A binder for this site on the Transposase IS110-like N-terminal domain-containing protein from Pseudomonadota faces a mixed chemical problem: methionine, leucine and aromatic side chains lie among charged and amide groups on a mostly helical surface. Burying the greasy groups can cost the polar ones their water. All structures and binding outcomes below were computed, not measured.

Target: MIDITNNSKNLTLVAIDIAKKSHDALIQFANGHSVQMKIENSLQGYQRLWVECCKHPSVVRIGFEPTADYHRNVAYWFQQQGAQCHLVSSLSCARAREMLYQTWDKNDRKDTSVIMYLLNQGISRPFFDPLVHQTGLPRLC

Starting minibinder, 64 residues: SAAERQQRKIQRGIIKHLERKLEKGKKLSKASREFAEELFENSPNSSARKNPELWELYKKAKAQ

Folding the sequences together gives this model.
Amino acid sequence: MIDITNNSKNLTLVAIDIAKKSHDALIQFANGHSVQMKIENSLQGYQRLWVECCKHPSVVRIGFEPTADYHRNVAYWFQQQGAQCHLVSSLSCARAREMLYQTWDKNDRKDTSVIMYLLNQGISRPFFDPLVHQTGLPRLC
Amino acid sequence: SAAERQQRKIQRGIIKHLERKLEKGKKLSKASREFAEELFENSPNSSARKNPELWELYKKAKAQ
Repeated sequence: MIDITNNSKNLTLVAIDIAKKSHDALIQFANGHSVQMKIENSLQGYQRLWVECCKHPSVVRIGFEPTADYHRNVAYWFQQQGAQCHLVSSLSCARAREMLYQTWDKNDRKDTSVIMYLLNQGISRPFFDPLVHQTGLPRLC
Repeated sequence: SAAERQQRKIQRGIIKHLERKLEKGKKLSKASREFAEELFENSPNSSARKNPELWELYKKAKAQ
């Protein structure tokens, strides 16, 4: 069931800026704390991020924009862990960046923050990799 | 919570940006207008759309 408000209440939100060799991630825990980290584009990197997400148990929603095919590996792995994966369109990100960066100090201008804002506004859509047919309901980590 | 305070801070920044555009009679850029349309018109349940001050400022800025 989609949240009628599209707001991310009682969830841990993760914004991932996907790149070829590594990813920047911003975690916003349900209790309001946040953590920023960089992970390798590897099983070890995904595991490091998941360990961090599980420090404050909650349902995890991970948002990212499509990046060629690199986002599919991320989506596949985290969906197997029980996370909700969401796409944030590249067009929505570009539009949001244009306005938001004008209101942010230069050092705060990060794509993970743009994605995080859009996740908090519910401007994303669920992504289901058709090969992940055994992913169960979202679960606490 | 800190996350709620951060979201309110972001929304206040958008408010100030729209106020400056209105005060100076300047139009929003195309990308900023499209973002605002997505946020305020195409996402009726967003917390931004539910903010009455921000919604009224958006309508005024759009009318320019």

The first edit, I10V, shortened the binder's Ile10, which rested against target Trp104 and Tyr117 from helix 1. Predicted affinity was far lower, and no reliable pose emerged. The starting interface may have had too little packing to spare a methyl group.

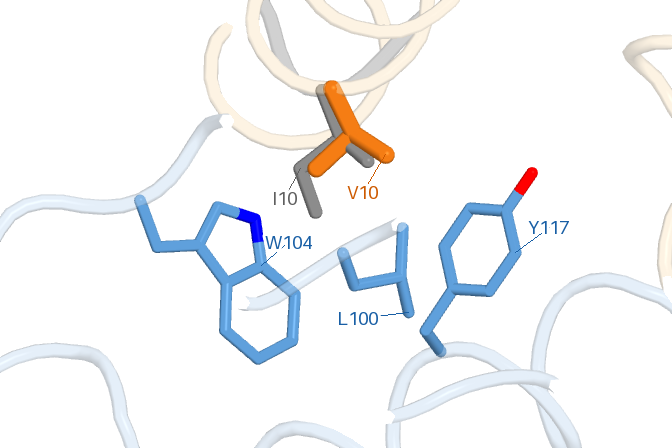
I10V beside target Leu100, Trp104 and Tyr117, with the old side chain gray, the new one orange and target residues blue. Throughout, dashed lines are the polar contacts of just the one model drawn; the description keeps to bonds found in a majority of the models.

A3F enlarged a helix 1 alanine that touched target Gln28 and shared a backbone hydrogen bond with Gly32. This variant was predicted to bind far more weakly. It could not be placed confidently, perhaps because the ring did not fit where alanine had sat.

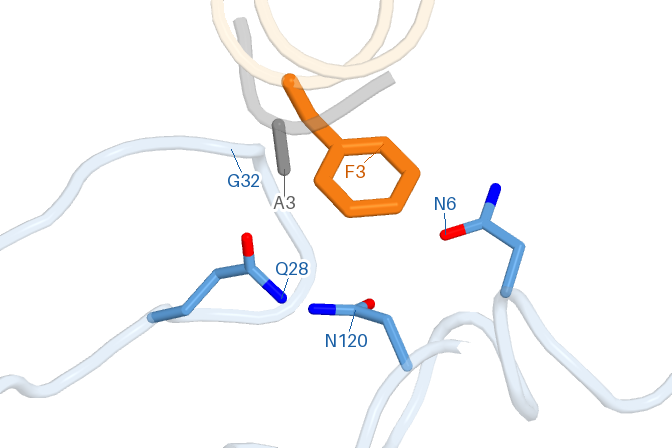
A3F near target Asn6, Gln28, Gly32 and Asn120.

Q6L replaced a helix 1 glutamine with no consistent target partner. Predicted affinity fell. The leucine reached target Met116, but contacts shifted elsewhere, and losses such as binder Ile14 against target Leu100 may have outweighed the gains.

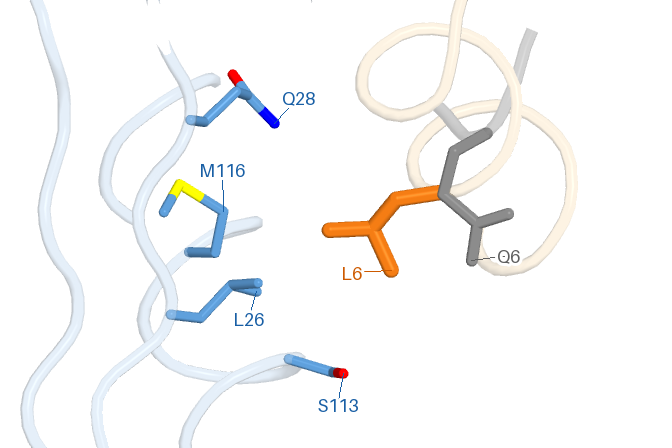
Q6L near target Leu26, Gln28, Ser113 and Met116.

A3F+Q6L+I10V combined those edits on the starting design, changing the free glutamine and the residues touching target Gln28, Gly32, Trp104 and Tyr117. Predicted affinity was higher, and this became the working design. Phe3 met target Asn6 and Asn120, Leu6 covered Met116 and Tyr117, and Val10 added Leu100 to isoleucine's partners. Binder Ala2 took over the backbone bond to target Gly32. Since each edit hurt alone, they probably let helix 1 settle differently together.

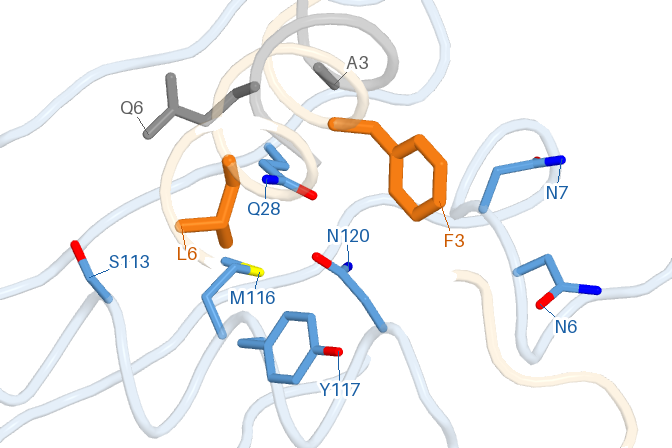
A3F and Q6L near target Asn6, Met116, Tyr117 and Asn120.

S47T added a methyl group to a binder loop residue whose backbone hydrogen-bonded to target Gln121. The variant was predicted to bind more tightly and was carried forward. That bond persisted, and binder Lys9 gained one to the backbone of target Asp108. Branched threonine may have steadied the loop, though its own contacts did not explain the gain.

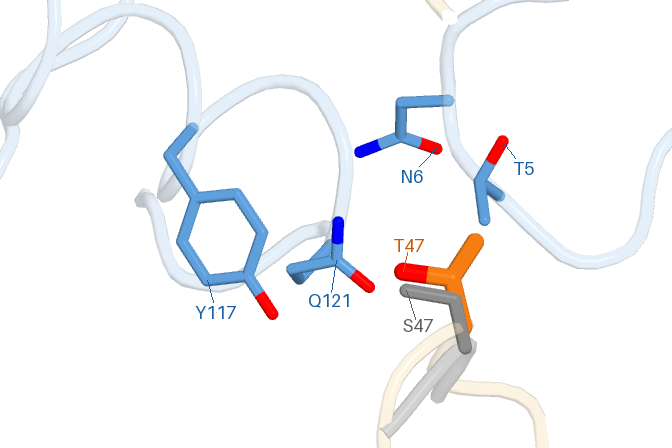
S47T near target Tyr117 and Gln121.

F3S+A31K+T47S altered the ring lying against target Thr5, Asn7 and Asn120, a helix 2 alanine against Arg95 and Glu98, and the threonine bonded to Gln121. Predicted affinity was about the same, so the working design stayed. Ser3 only grazed the target and binder Gln7 lost its hydrogen bonds. Lys31 beside target Glu98 and a new salt bridge from binder Glu38 to Arg95 may have compensated.

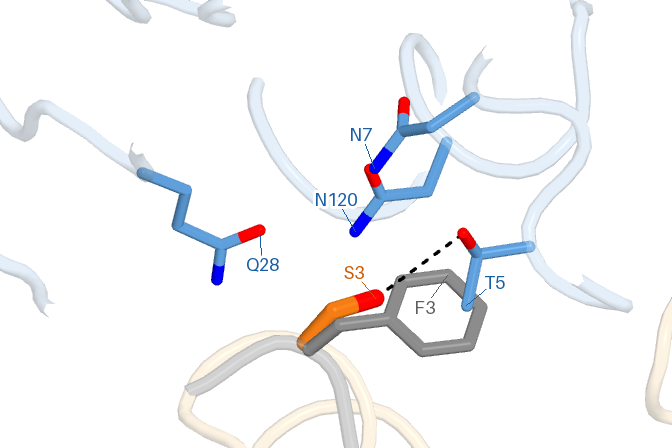
F3S near target Thr5, Asn7, Gln28 and Asn120.

H17Y+S43N replaced a helix 1 histidine that touched target Met99 and bonded to its backbone, plus a loop serine that brushed Ile123. Predicted affinity rose, and both edits were kept. Tyr17 spread across target Met99, Gln102 and Thr103, while Asn43 settled against Ile123. Broader coverage probably helped, but neither edit could be credited separately.

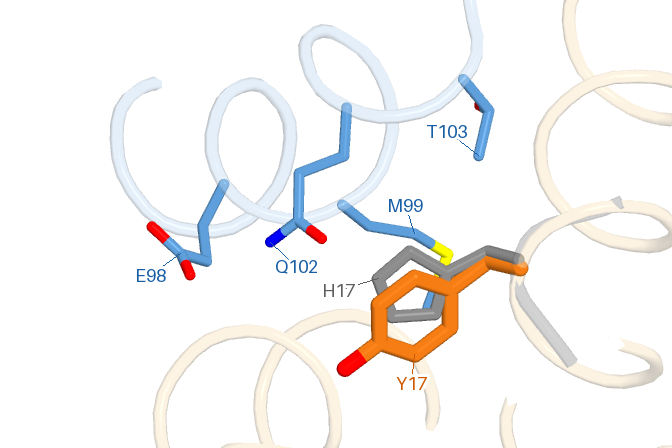
H17Y near target Met99, Gln102 and Thr103.

R20N+A31G shortened the arginine bonded to target Gln102 and removed the methyl against Arg95 and Glu98. With predicted affinity essentially unchanged, the pair was not adopted. Asn20 had no lasting contact, a loss possibly offset by new hydrogen bonds from binder Ser29, Gly31 and Ser32 to target Glu98 or Met99.

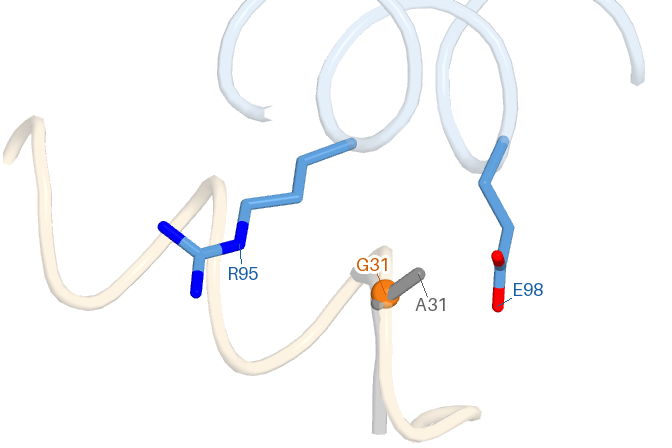
A31G near target Arg95 and Glu98.

I14Y+E38Q changed a helix 1 isoleucine on target Met99 and a helix 2 glutamate that bonded to Ser92 and touched Ile123. Much weaker binding was predicted, without a dependable pose. Tyrosine may have crowded Met99, or the glutamate's charge may have mattered.

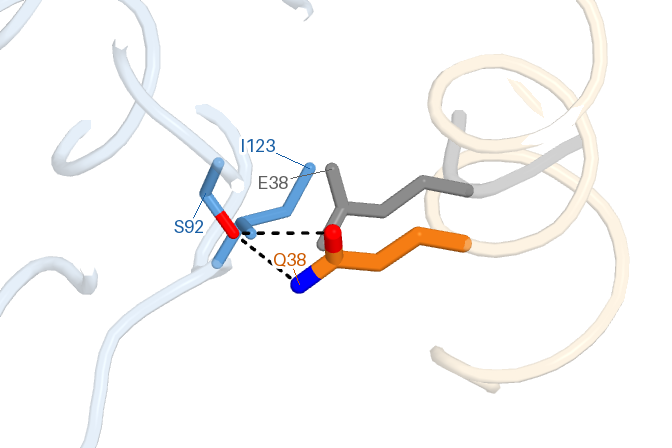
E38Q near target Ser92 and Ile123.

In A31R+A36E+N43H, the old residues respectively contacted target Arg95 and Glu98, skimmed Met99, and leaned on Ile123. Predicted affinity dropped sharply, and the binder's placement was uncertain. Arginine beside target Arg95, or a carboxylate near greasy Met99, could have been responsible.

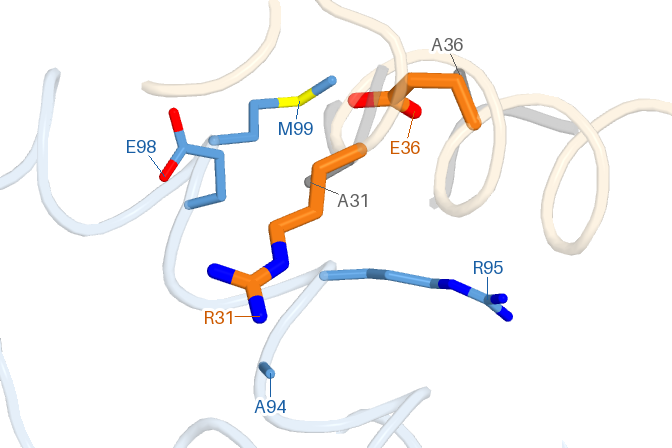
A31R and A36E overlaid on the working design's pose, near target Arg95, Glu98 and Met99.

F3A+Y17N+T47S removed the ring on target Asn120 and the ring across Met99, Gln102 and Thr103, and trimmed the threonine bonded to Gln121. The variant was predicted to bind more weakly. Ser47 kept the Gln121 bonds, but Ala3 made only glancing contact and Asn17 engaged only Met99. Lost aromatic coverage was a plausible cause, as was binder Gln7 again losing its hydrogen bonds.

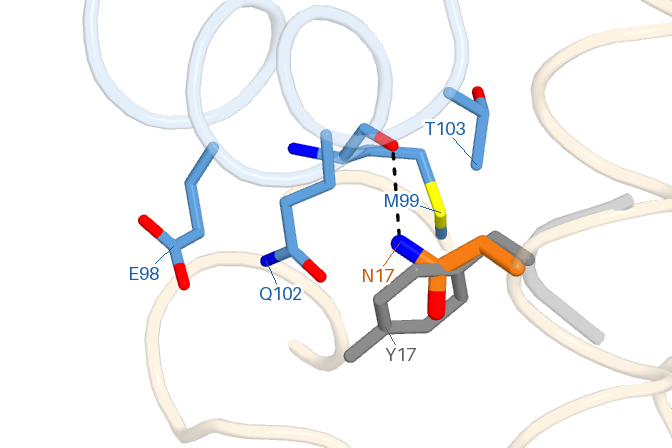
Y17N near target Met99, Gln102 and Thr103.

V10M+E34W+A36G changed the valine among target Leu100, Trp104 and Tyr117, the glutamate paired with Arg95, and the alanine skimming Met99. Predicted affinity was lower. Met10 additionally reached target Tyr101 and Ser113, but Trp34 could not keep the salt bridge, and binder Lys9 lost hydrogen bonds to Trp104 and Asp108. The extra packing apparently did not repay those losses.

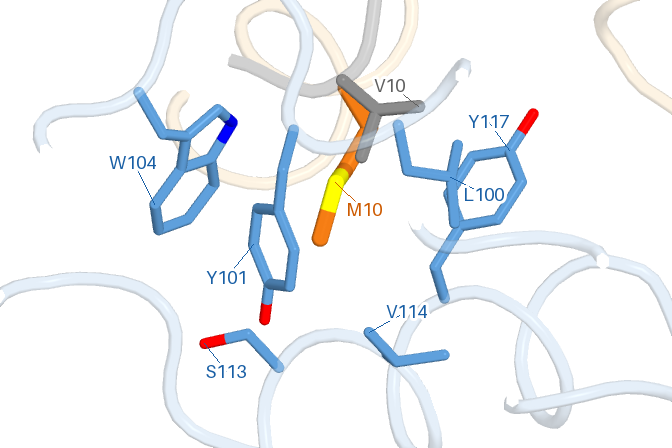
V10M near target Leu100, Tyr101, Trp104 and Tyr117.

L6I+F35S reshaped the leucine on target Met116 and Tyr117 and removed a helix 2 ring nestled among Arg95, Ala96, Met99 and Leu100. Binding was predicted to be far weaker, with no trustworthy pose. Serine probably left that hydrophobic patch uncovered, although isoleucine's branching could also have hurt.

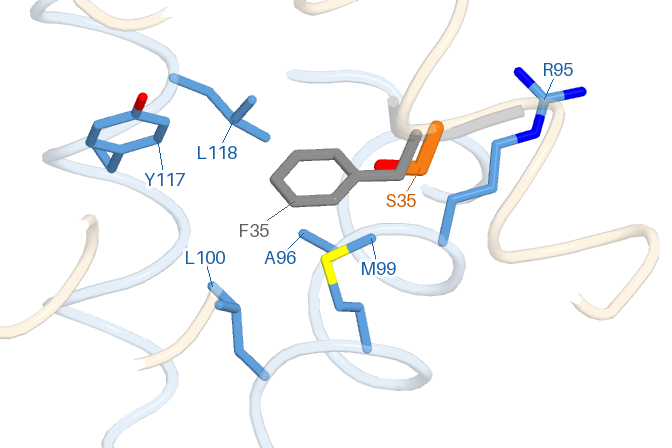
F35S overlaid on the working design's pose, near target Arg95, Ala96, Met99 and Leu100.

L6E+F35R+E38Y put charges at those same positions and replaced the glutamate contacting target Ser92 and Ile123. Predicted affinity was much lower. No clear binding mode emerged, plausibly because burying charges against nonpolar surface is costly.

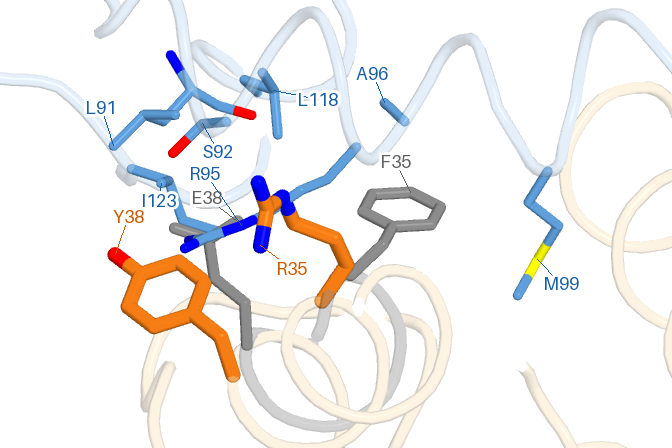
F35R and E38Y overlaid on the working design's pose, near target Ser92, Arg95, Met99 and Ile123.

R5K+K9I+F35Y changed an arginine grazing target Gly32 and Ser34, a lysine hydrogen-bonded to Trp104, Asp108 and Ser113, and the ring over Ala96 and Met99. This variant was predicted to bind far more weakly and lacked a convincing pose. Isoleucine could not supply lysine's side-chain bonds, and the tyrosine hydroxyl may have lacked room or a partner.

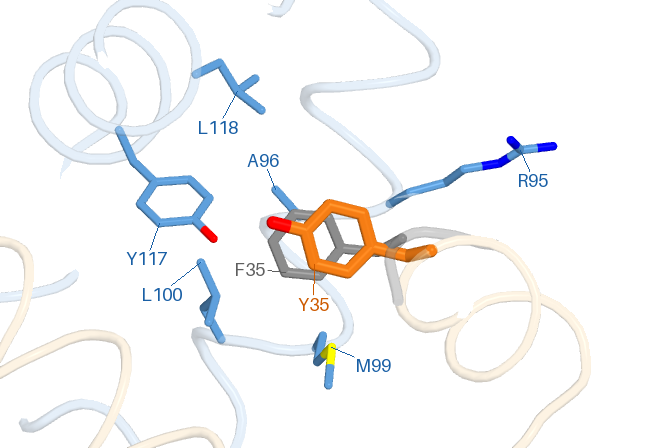
F35Y near target Ala96, Met99, Leu100 and Tyr117.

S32E+E34D edited a helix 2 serine against target Met99 and the glutamate salt-bridged to Arg95. Predicted affinity fell steeply, leaving no reliable contacts to inspect. Glu32 may have pushed bulk and charge against Met99, or Asp34 may have been too short for the bridge.

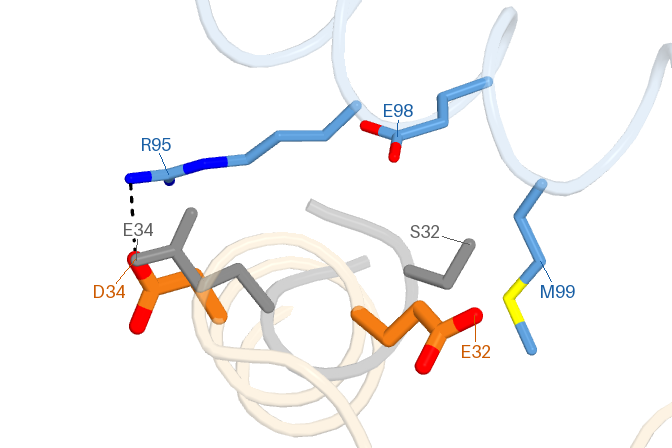
S32E and E34D near target Arg95, Glu98 and Met99.

F35M+S46D exchanged the ring on target Arg95, Ala96, Met99 and Leu100, along with a loop serine just reaching Gln121. Far weaker binding was predicted, and the pose was unresolved. Flexible methionine may have been a poor substitute for a flat ring, though the added loop charge could also have contributed.

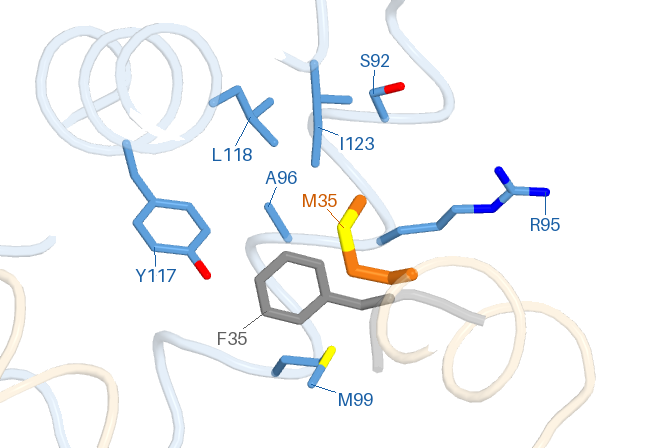
F35M near target Arg95, Ala96, Met99 and Tyr117.

The best design overall therefore carried A3F+Q6L+I10V+H17Y+S43N+S47T, with a confidently modelled interface and far higher predicted affinity than the start.

Final sequence: SAFERLQRKVQRGIIKYLERKLEKGKKLSKASREFAEELFENNPNSTARKNPELWELYKKAKAQ

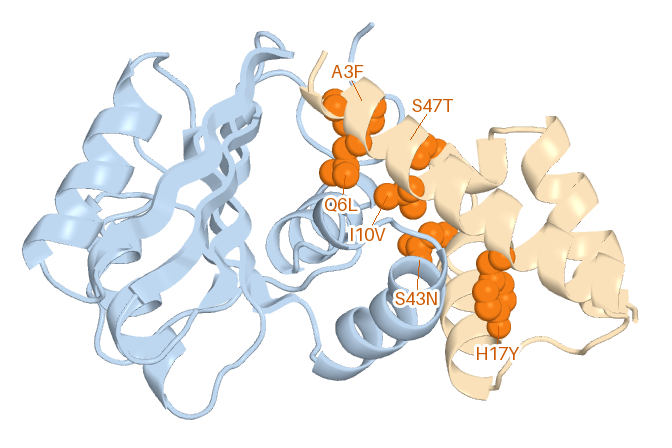
The final complex, with the target pale blue, the binder pale orange and side chains that differ from the start as orange spheres.

Overall, the predictions favored close-fitting nonpolar side chains over target Met99, Leu100, Trp104, Met116 and Tyr117. On binder helix 1, that meant Leu6 and Val10 introduced together with Phe3, alongside Ile14 and an aromatic Tyr17 extending to target Gln102 and Thr103. On helix 2 it meant Phe35: every variant replacing it had far lower predicted affinity, although each also carried other edits.

Around that core, the favored design kept polar binder-to-target pairs: Lys9 with Asp108 and Ser113, Glu34 with Arg95, Glu38 with Ser92, and Gln7 and Thr47 with Gln121. The predictions argued against putting charge on the hydrophobic patch, trading those polar pairs for bulk, or making the edits at binder positions 3, 6 and 10 singly.